# Editing a minibinder against a DUF397 domain-containing protein

The target is a DUF397 domain-containing protein from Pseudonocardiaceae.

Target sequence: MSTPKRRAGWRKSTYSDQGNGCVEVDFTSDGVEIRHSKIPDSPVIRFTEAHWSLWLDEVINGDFTNSNGAVIVTTQPNAWTVHDPATAVTLVYDRSEWWSFERGVRDGEFDPKTAVTALS

Starting binder sequence: SEIAKLIDNAETKEELQKIADALIEQLEEIKNEPDADKTFLEIYGYASMARRKLAKLDPELAQATRNRMKLVKSAREMFLALQAQ

Computed backbone of the complex, before any changes:
């Protein structure tokens, strides 16, 4: 039974097209989760707030050192593969999906926060 | 975590700068400890979180904070490289 004041979880970049897939992000009480909006029962990758903030820096730079504590990103001309080595989950995003996410990140749309702060 | 809540609750650039300073001091204290990689990365991440919020209030202070963070991380990388010799 959830409380009525908690926000619905998954959000996407304001840059995302309505008809395309996207990176979806959910801020939970103790971390951040991502999934793919177009994949049925999408696998989920989870970050701590600290690892999320470090990963956002890599997303902005576009130079993935993979020193964020959570994920390994491999890039190809039209594919961004995000791999969680702890769970073996992999999410793959195309250029349009990634571009929209990156732009949202640059605008601060996904800056780390707790679910409690989001309700206040 | 409690550090994340402290950062989320901070409302001024002065509060955020104090939080970032304290986190960077903790990084300085452990930068030369050989078994501290996981702890260092975690504290570094919270410093990044504070810096990111600071950037919304004062981009120049946030850049100065980022530069200090890079210096302490480089110092640890140097320590680890020398230890591997």
């Amino acid at each position: 039974m959830s409380t009525p004041k908690r926000r619905a979880g998954w959000r996407k970049s304001t840059y995302s097209d309505q008809g395309n897939g996207c990176v979806e992000v959910d801020f939970t009480s103790d971390g951040v989760e991502i999934r793919h909006s177009k994949i049925p029962d999408s696998p989920v990758i989870r970050f701590t707030e600290a690892h999320w903030s470090l990963w956002l820096d890599e997303v902005i730079n576009g130079d993935f050192t993979n020193s964020n504590g959570a994920v390994i990103v491999t890039t190809q001309p039209n594919a961004w593969t995000v791999h969680d080595p702890a769970t073996a989950v992999t999410l793959v995003y195309d250029r349009s999906e990634w571009w929209s996410f990156e732009r949202g990140v640059r605008d601060g749309e996904f800056d780390p926060k707790t679910a409690v702060t989001a309700l206040s | 975590s409690e550090i994340a809540k402290l950062i989320d609750n901070a409302e001024t650039k002065e509060e955020l700068q104090k939080i970032a300073d304290a986190l960077i001091e903790q990084l300085e204290e452990i930068k030369n400890e050989p078994d501290a990689d996981k702890t260092f990365l975690e504290i570094y991440g919270y410093a990044s979180m504070a810096r990111r919020k600071l950037a919304k209030l004062d981009p120049e202070l946030a850049q100065a904070t980022r530069n200090r963070m890079k210096l302490v991380k480089s110092a640890r990388e140097m320590f680890l490289a020398l230890q591997a010799q």

All structures and binding effects here are model predictions, so experiments might show something different.

## Step 1: Positions 41 and 42

How does predicted binding respond to L to Q at position 41 and E to L at position 42? In the starting binder, our baseline, L41 rests against target L54 and E42 grazes target A50.

It becomes far less favourable, and the model cannot place the binder reliably. Polar glutamine may suit the greasy L54 poorly, but either edit could be responsible.

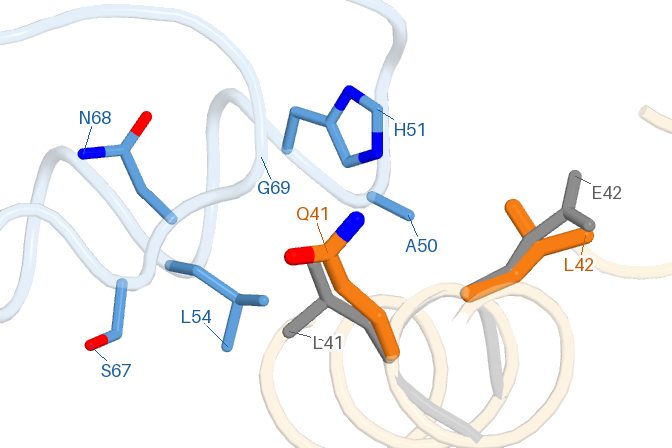
L41Q and E42L overlaid on the baseline pose near target A50, H51 and L54, with old side chains gray, new ones orange and target residues blue. In every panel, a dashed line is a polar contact in that particular model; only those that persist from model to model count as bonds in the text.

## Step 2: Position 56

Is K to P at position 56 likely to harm binding? Binder K56 forms a salt bridge with target D111.

Yes, it is predicted to be harmful. Proline makes no lasting contact with the target. Losing the charge pair is a likely cause, and proline may also disturb the helix.

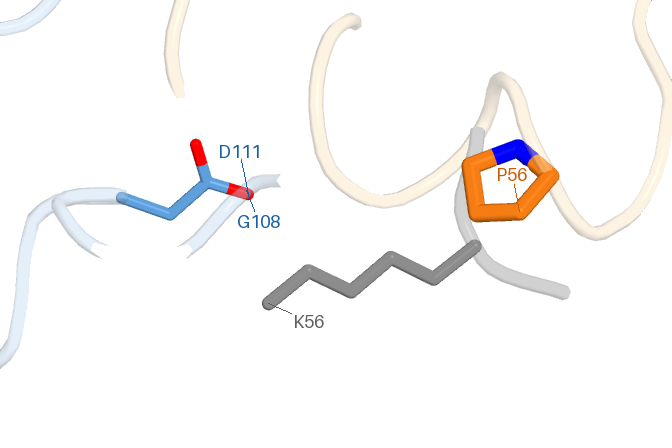
K56P beside target G108 and D111.

## Step 3: Positions 44, 45 and 56

Do Y to V at position 44, G to S at position 45 and K to M at position 56 improve binding? Binder Y44 leans on target L54, G45 skims target A50, S53 and L54, and K56 pairs with target D111.

No, the prediction is a large regression, with no dependable binding arrangement. Methionine cannot form the salt bridge, valine is a poor helix former, and serine may crowd a tight spot. Their effects cannot be separated.

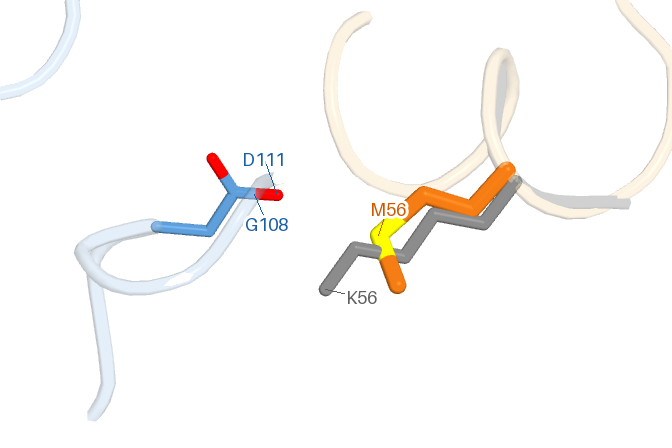
K56M overlaid on the baseline pose near target G108 and D111.

## Step 4: Positions 44, 49 and 56

Is binding stronger or weaker with Y to V at position 44, M to R at position 49 and K to H at position 56? Binder Y44 and K56 meet target L54 and D111, respectively. Binder M49 touches target P112 and hydrogen-bonds through its backbone to target S53.

Much weaker, the model predicts, and the binder's placement is uncertain. Two nonpolar contacts and a charge pair are altered together, so no single edit can be blamed.

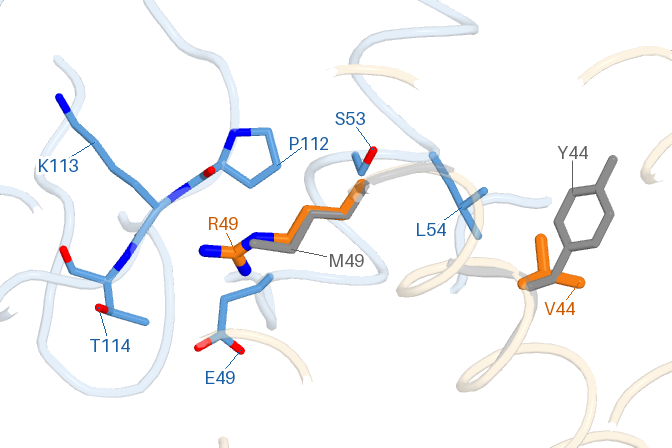
M49R and Y44V overlaid on the baseline pose near target S53, L54 and P112.

## Step 5: Positions 8 and 49

Is this binder improved by D to E at position 8 and M to S at position 49? Binder D8 touches target K113 and hydrogen-bonds to target T114, while M49 contacts target S53 and P112.

It appears not; predicted binding worsens sharply, and no trustworthy complex emerges. Serine offers little of methionine's nonpolar surface, and the longer glutamate may misplace the hydrogen bonds to T114.

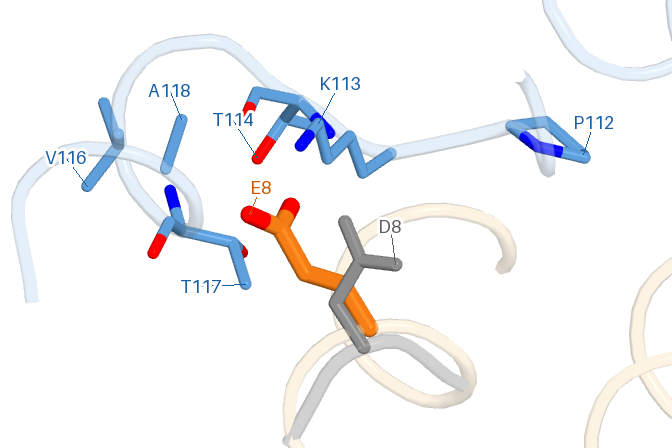
D8E overlaid on the baseline pose near target P112, K113 and T114.

## Step 6: Positions 1 and 5

How is the favourability of binding affected by S to K at position 1 and K to Q at position 5? The backbone of binder S1 hydrogen-bonds to target E49, and K5 lies against target T114.

It goes down steeply in the prediction, with no convincing fit to the target. Both edits change the charge near the binder's N-terminus, but the contacts offer no clear cause.

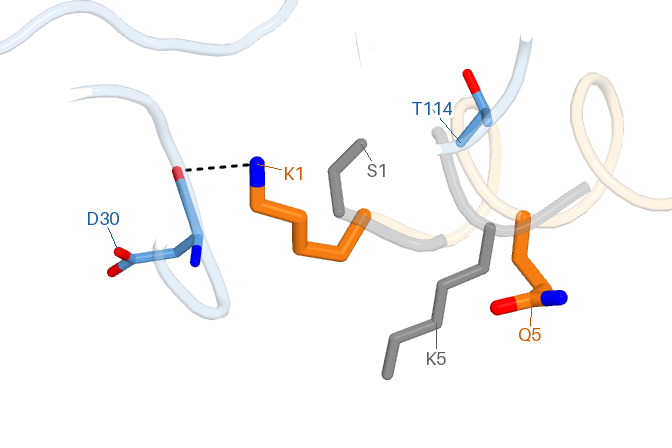
S1K and K5Q with target D30 and T114.

## Step 7: Position 1

Is S to R at position 1, on its own, likely to be harmful? Binder S1 has only its backbone hydrogen bond to target E49.

Yes, it is predicted to be very harmful, and again the binder finds no reliable position. Together with step 6, this suggests that a long, positive side chain is unwelcome here. A backbone contact does not explain why.

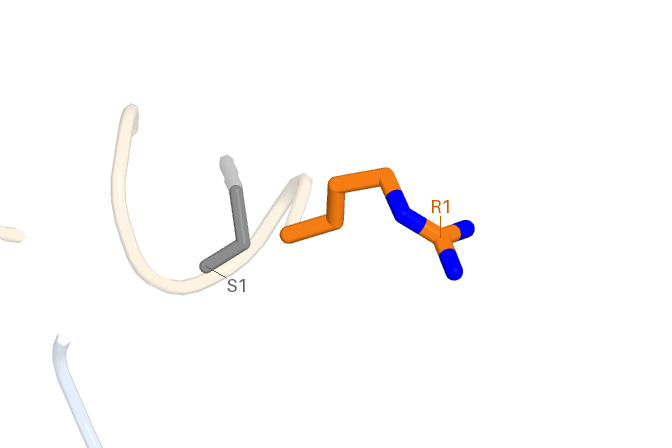
S1R, with no target residue close enough to be drawn.

## Step 8: Positions 8 and 42

Does the variant with D to Y at position 8 and E to D at position 42 represent an improvement? Binder D8 contacts target K113 and T114, while E42 only brushes target A50.

Yes, a predicted improvement, and it becomes the baseline. Y8 gives up the hydrogen bonds to T114 and lies against target P112 and K113, while D42 gains a hydrogen bond to target H51. Binder A4 loses its hold on target E49. The ring may suit the nonpolar parts of proline and lysine, and the shorter acid may line up better with H51; either could account for the gain.

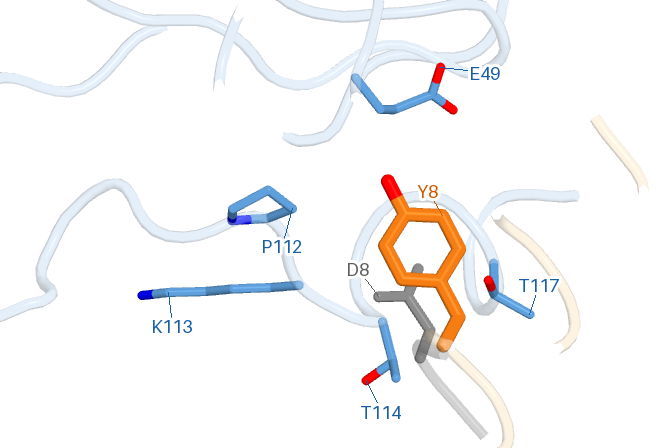
D8Y near target P112, K113 and T114.

## Step 9: Position 41

Does L to I at position 41 make binding stronger or weaker? Binder L41 sits against target L54.

Neither; predicted binding is about equal, and the baseline keeps leucine. I41 makes only glancing contact with target H51, L54, N68 and G69, while binder Y8 picks up target V116. Keeping a nonpolar side chain of this size may matter more than close contact with L54.

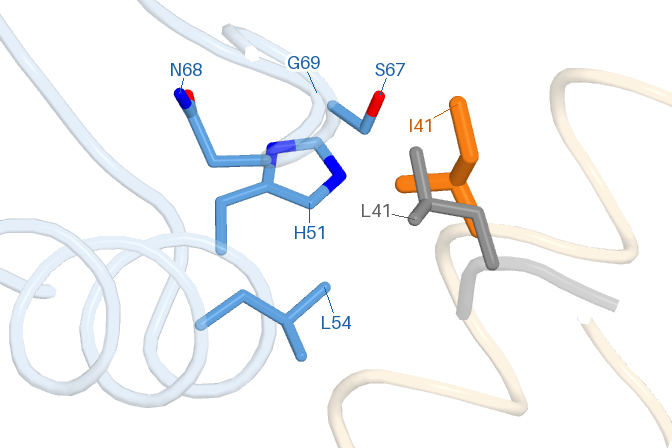
L41I among target H51, L54, N68 and G69.

## Step 10: Positions 4, 44 and 52

Is the binder improved by A to V at position 4, Y to S at position 44 and R to M at position 52? Binder A4 grazes target E49, and Y44 rests on target L54. Binder R52 hydrogen-bonds to target S53, touches L56, and forms salt bridges with D57 and D111.

It appears not; predicted binding worsens. V4 and S44 keep their predecessors' contacts. M52 lies against target S53, L56, D111 and P112 but makes no polar bonds, and binder S48 loses its hydrogen bonds to target S53 and D57. Binder R66 gains a salt bridge to D57, apparently too little to compensate. The lost polar network is a plausible cause, though three edits are involved.

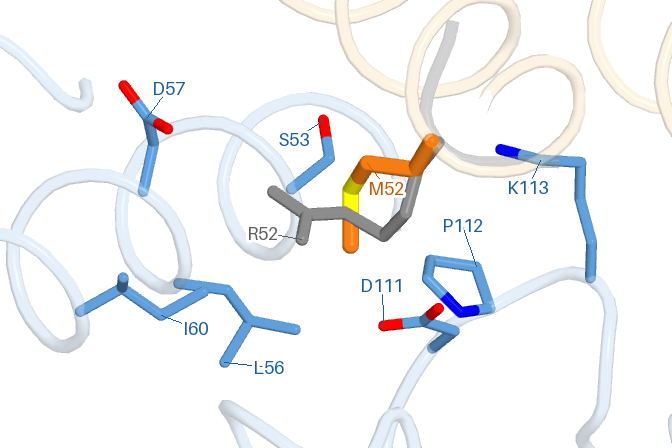
R52M near target S53, L56, D57 and D111.

## Step 11: Positions 8, 41 and 66

How is the favourability of binding affected by Y to H at position 8, L to I at position 41 and R to L at position 66? Binder Y8 contacts target P112 and K113, L41 meets target L54, and R66 has no consistent partner on the target.

It goes up in the prediction, and all three edits enter the baseline. H8 keeps both ring contacts and adds a hydrogen bond to target E49. I41 touches the target only lightly, and L66 makes no lasting contact. Since I41 alone is neutral in step 9, the new hydrogen bond is an appealing explanation, but L66 could help indirectly.

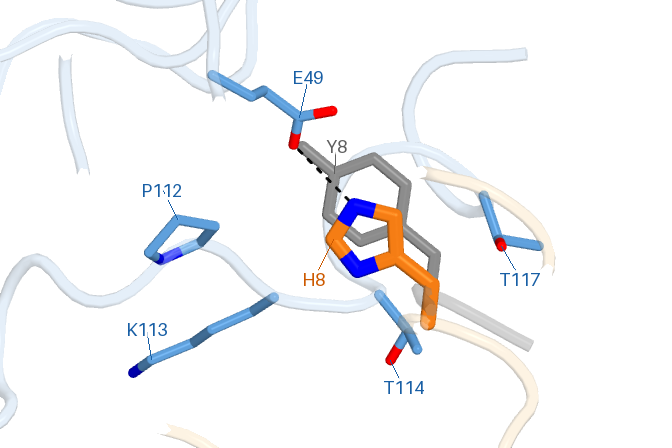
Y8H near target E49, P112 and K113.

## Step 12: Position 52

Is R to Y at position 52 likely to harm binding? Binder R52 bridges target D57 and D111, hydrogen-bonds to S53 and touches L56.

Yes, the predicted harm is large. Y52 lies against all four, plus target P112, and hydrogen-bonds to D57, but both salt bridges vanish. Binder S48 loses its bond to D57, and the backbone bond to S53 passes from binder M49 to G45. As with methionine, filling the space seems a poor substitute for a positive charge between two aspartates.

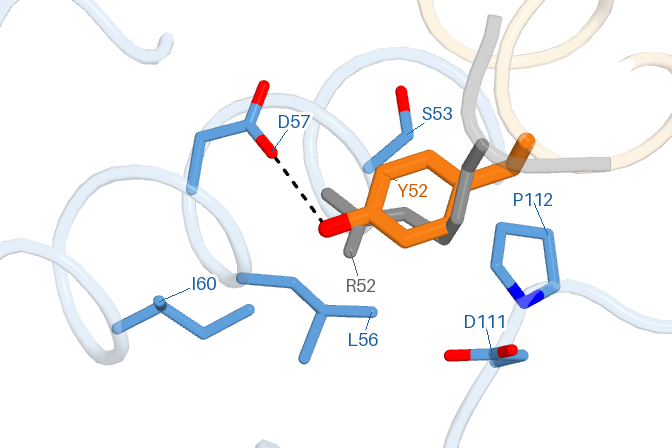
R52Y near target S53, L56, D57 and D111.

## Step 13: Position 41

Does I to E at position 41 represent an improvement in binding? Binder I41 skims target H51, L54, N68 and G69.

No, it is a large predicted regression, and the model settles on no credible complex. Even a light contact can constrain chemistry: glutamate probably pays a price for shedding water beside L54, with no clearly positive partner in return.

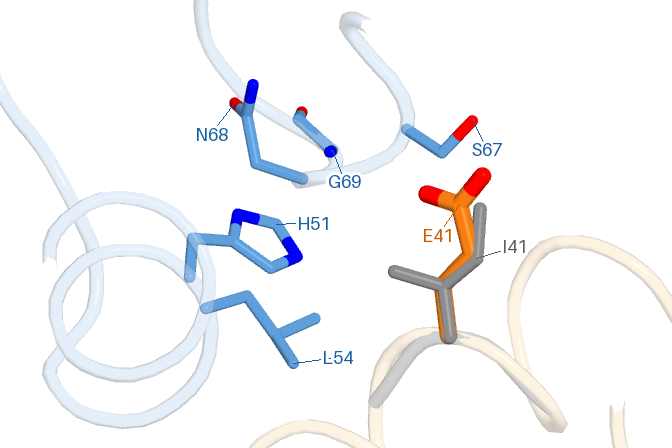
I41E overlaid on the baseline pose near target H51, L54, N68 and G69.

## Step 14: Position 44

Is binding stronger or weaker with Y to M at position 44? Binder Y44 leans on target L54.

Stronger, by prediction, and M44 joins the baseline. Methionine keeps the L54 contact. Nearby, binder S48 settles against target S53 and M49 against target A50, although H8 leaves target P112. A slimmer, flexible nonpolar side chain may let this helix seat more snugly.

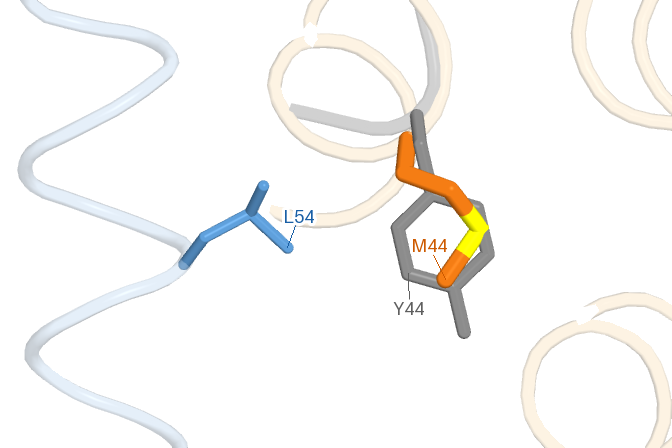
Y44M beside target L54.

## Step 15: Positions 46, 49 and 52

Is this binder improved by Y to R at position 46, M to W at position 49 and R to L at position 52? Binder Y46 touches target A50, M49 contacts target E49, A50 and S53, and R52 pairs with target D57 and D111.

It appears not; predicted binding is far worse, with no secure placement. Leucine cannot make arginine's salt bridges, though a bulky W49 or a charged R46 could also be at fault.

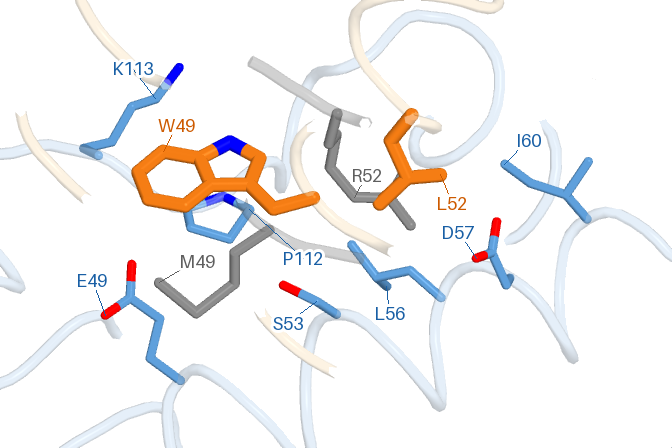
R52L and M49W near target E49, S53, D57 and P112.

## Step 16: Positions 44, 49 and 52

What do M to S at position 44, M to S at position 49 and R to T at position 52 do to the favourability of binding? Binder M44 covers target L54, M49 meets target E49, A50 and S53, and R52 links target D57 and D111.

It drops sharply in the prediction, and the binding mode is unresolved. Three long side chains become short polar ones, probably sacrificing both nonpolar contact and charge pairing.

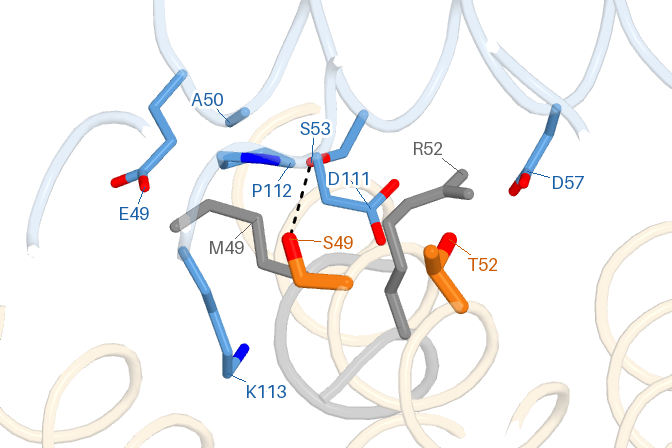
R52T and M49S near target A50, S53, D57 and D111.

## Step 17: Position 41

Is I to E at position 41 likely to be harmful now that the baseline carries M44? Binder I41 here rests against target N68.

Yes, the model again predicts severe harm, so isoleucine stays. This time E41 is placed against target S67 and G69, and binder S48 gains a backbone hydrogen bond to target S53. The acid finds no salt bridge, which fits the idea that its charge goes uncompensated.

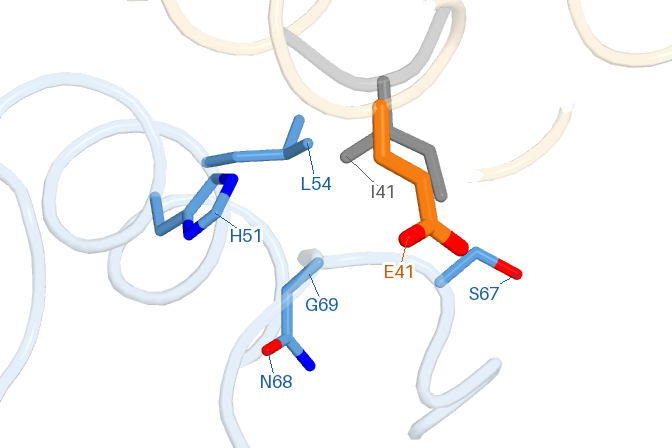
I41E near target S67, N68 and G69.

## What this target wants from a binder

The best design comes from step 14 and carries H8, I41, D42, M44 and L66. Its predicted binding is far better than the starting binder's, and its interface is modelled with confidence.

Final binder sequence: SEIAKLIHNAETKEELQKIADALIEQLEEIKNEPDADKTFIDIMGYASMARRKLAKLDPELAQATLNRMKLVKSAREMFLALQAQ

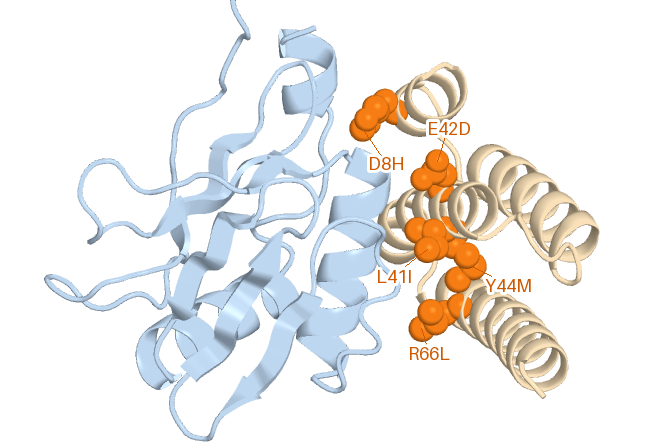
The whole final complex, with the target pale blue, the binder pale orange and side chains that differ from the start as orange spheres.

The predictions favour a binder whose third helix presents positive charges to two target aspartates: R52 to both D57 and D111, K56 to D111, and R51 to D57. Binder S48 adds hydrogen bonds to target S53 and D57. Positions 48 and 51 are never edited, so their importance is inferred from contacts alone.

Beside this network, the predictions favour nonpolar contacts: methionine at binder position 44 against target L54, and isoleucine or leucine at 41. Binder Y46 and M49 cover target A50, though they are replaced only alongside other edits. At the edges, binder H8, D42 and K73 hydrogen-bond to target E49, H51 and T65, respectively, with none tested in isolation.

The clearest things to avoid, by prediction, are an uncharged residue at binder position 52, proline at 56, glutamate at 41 and a long, positive side chain at 1.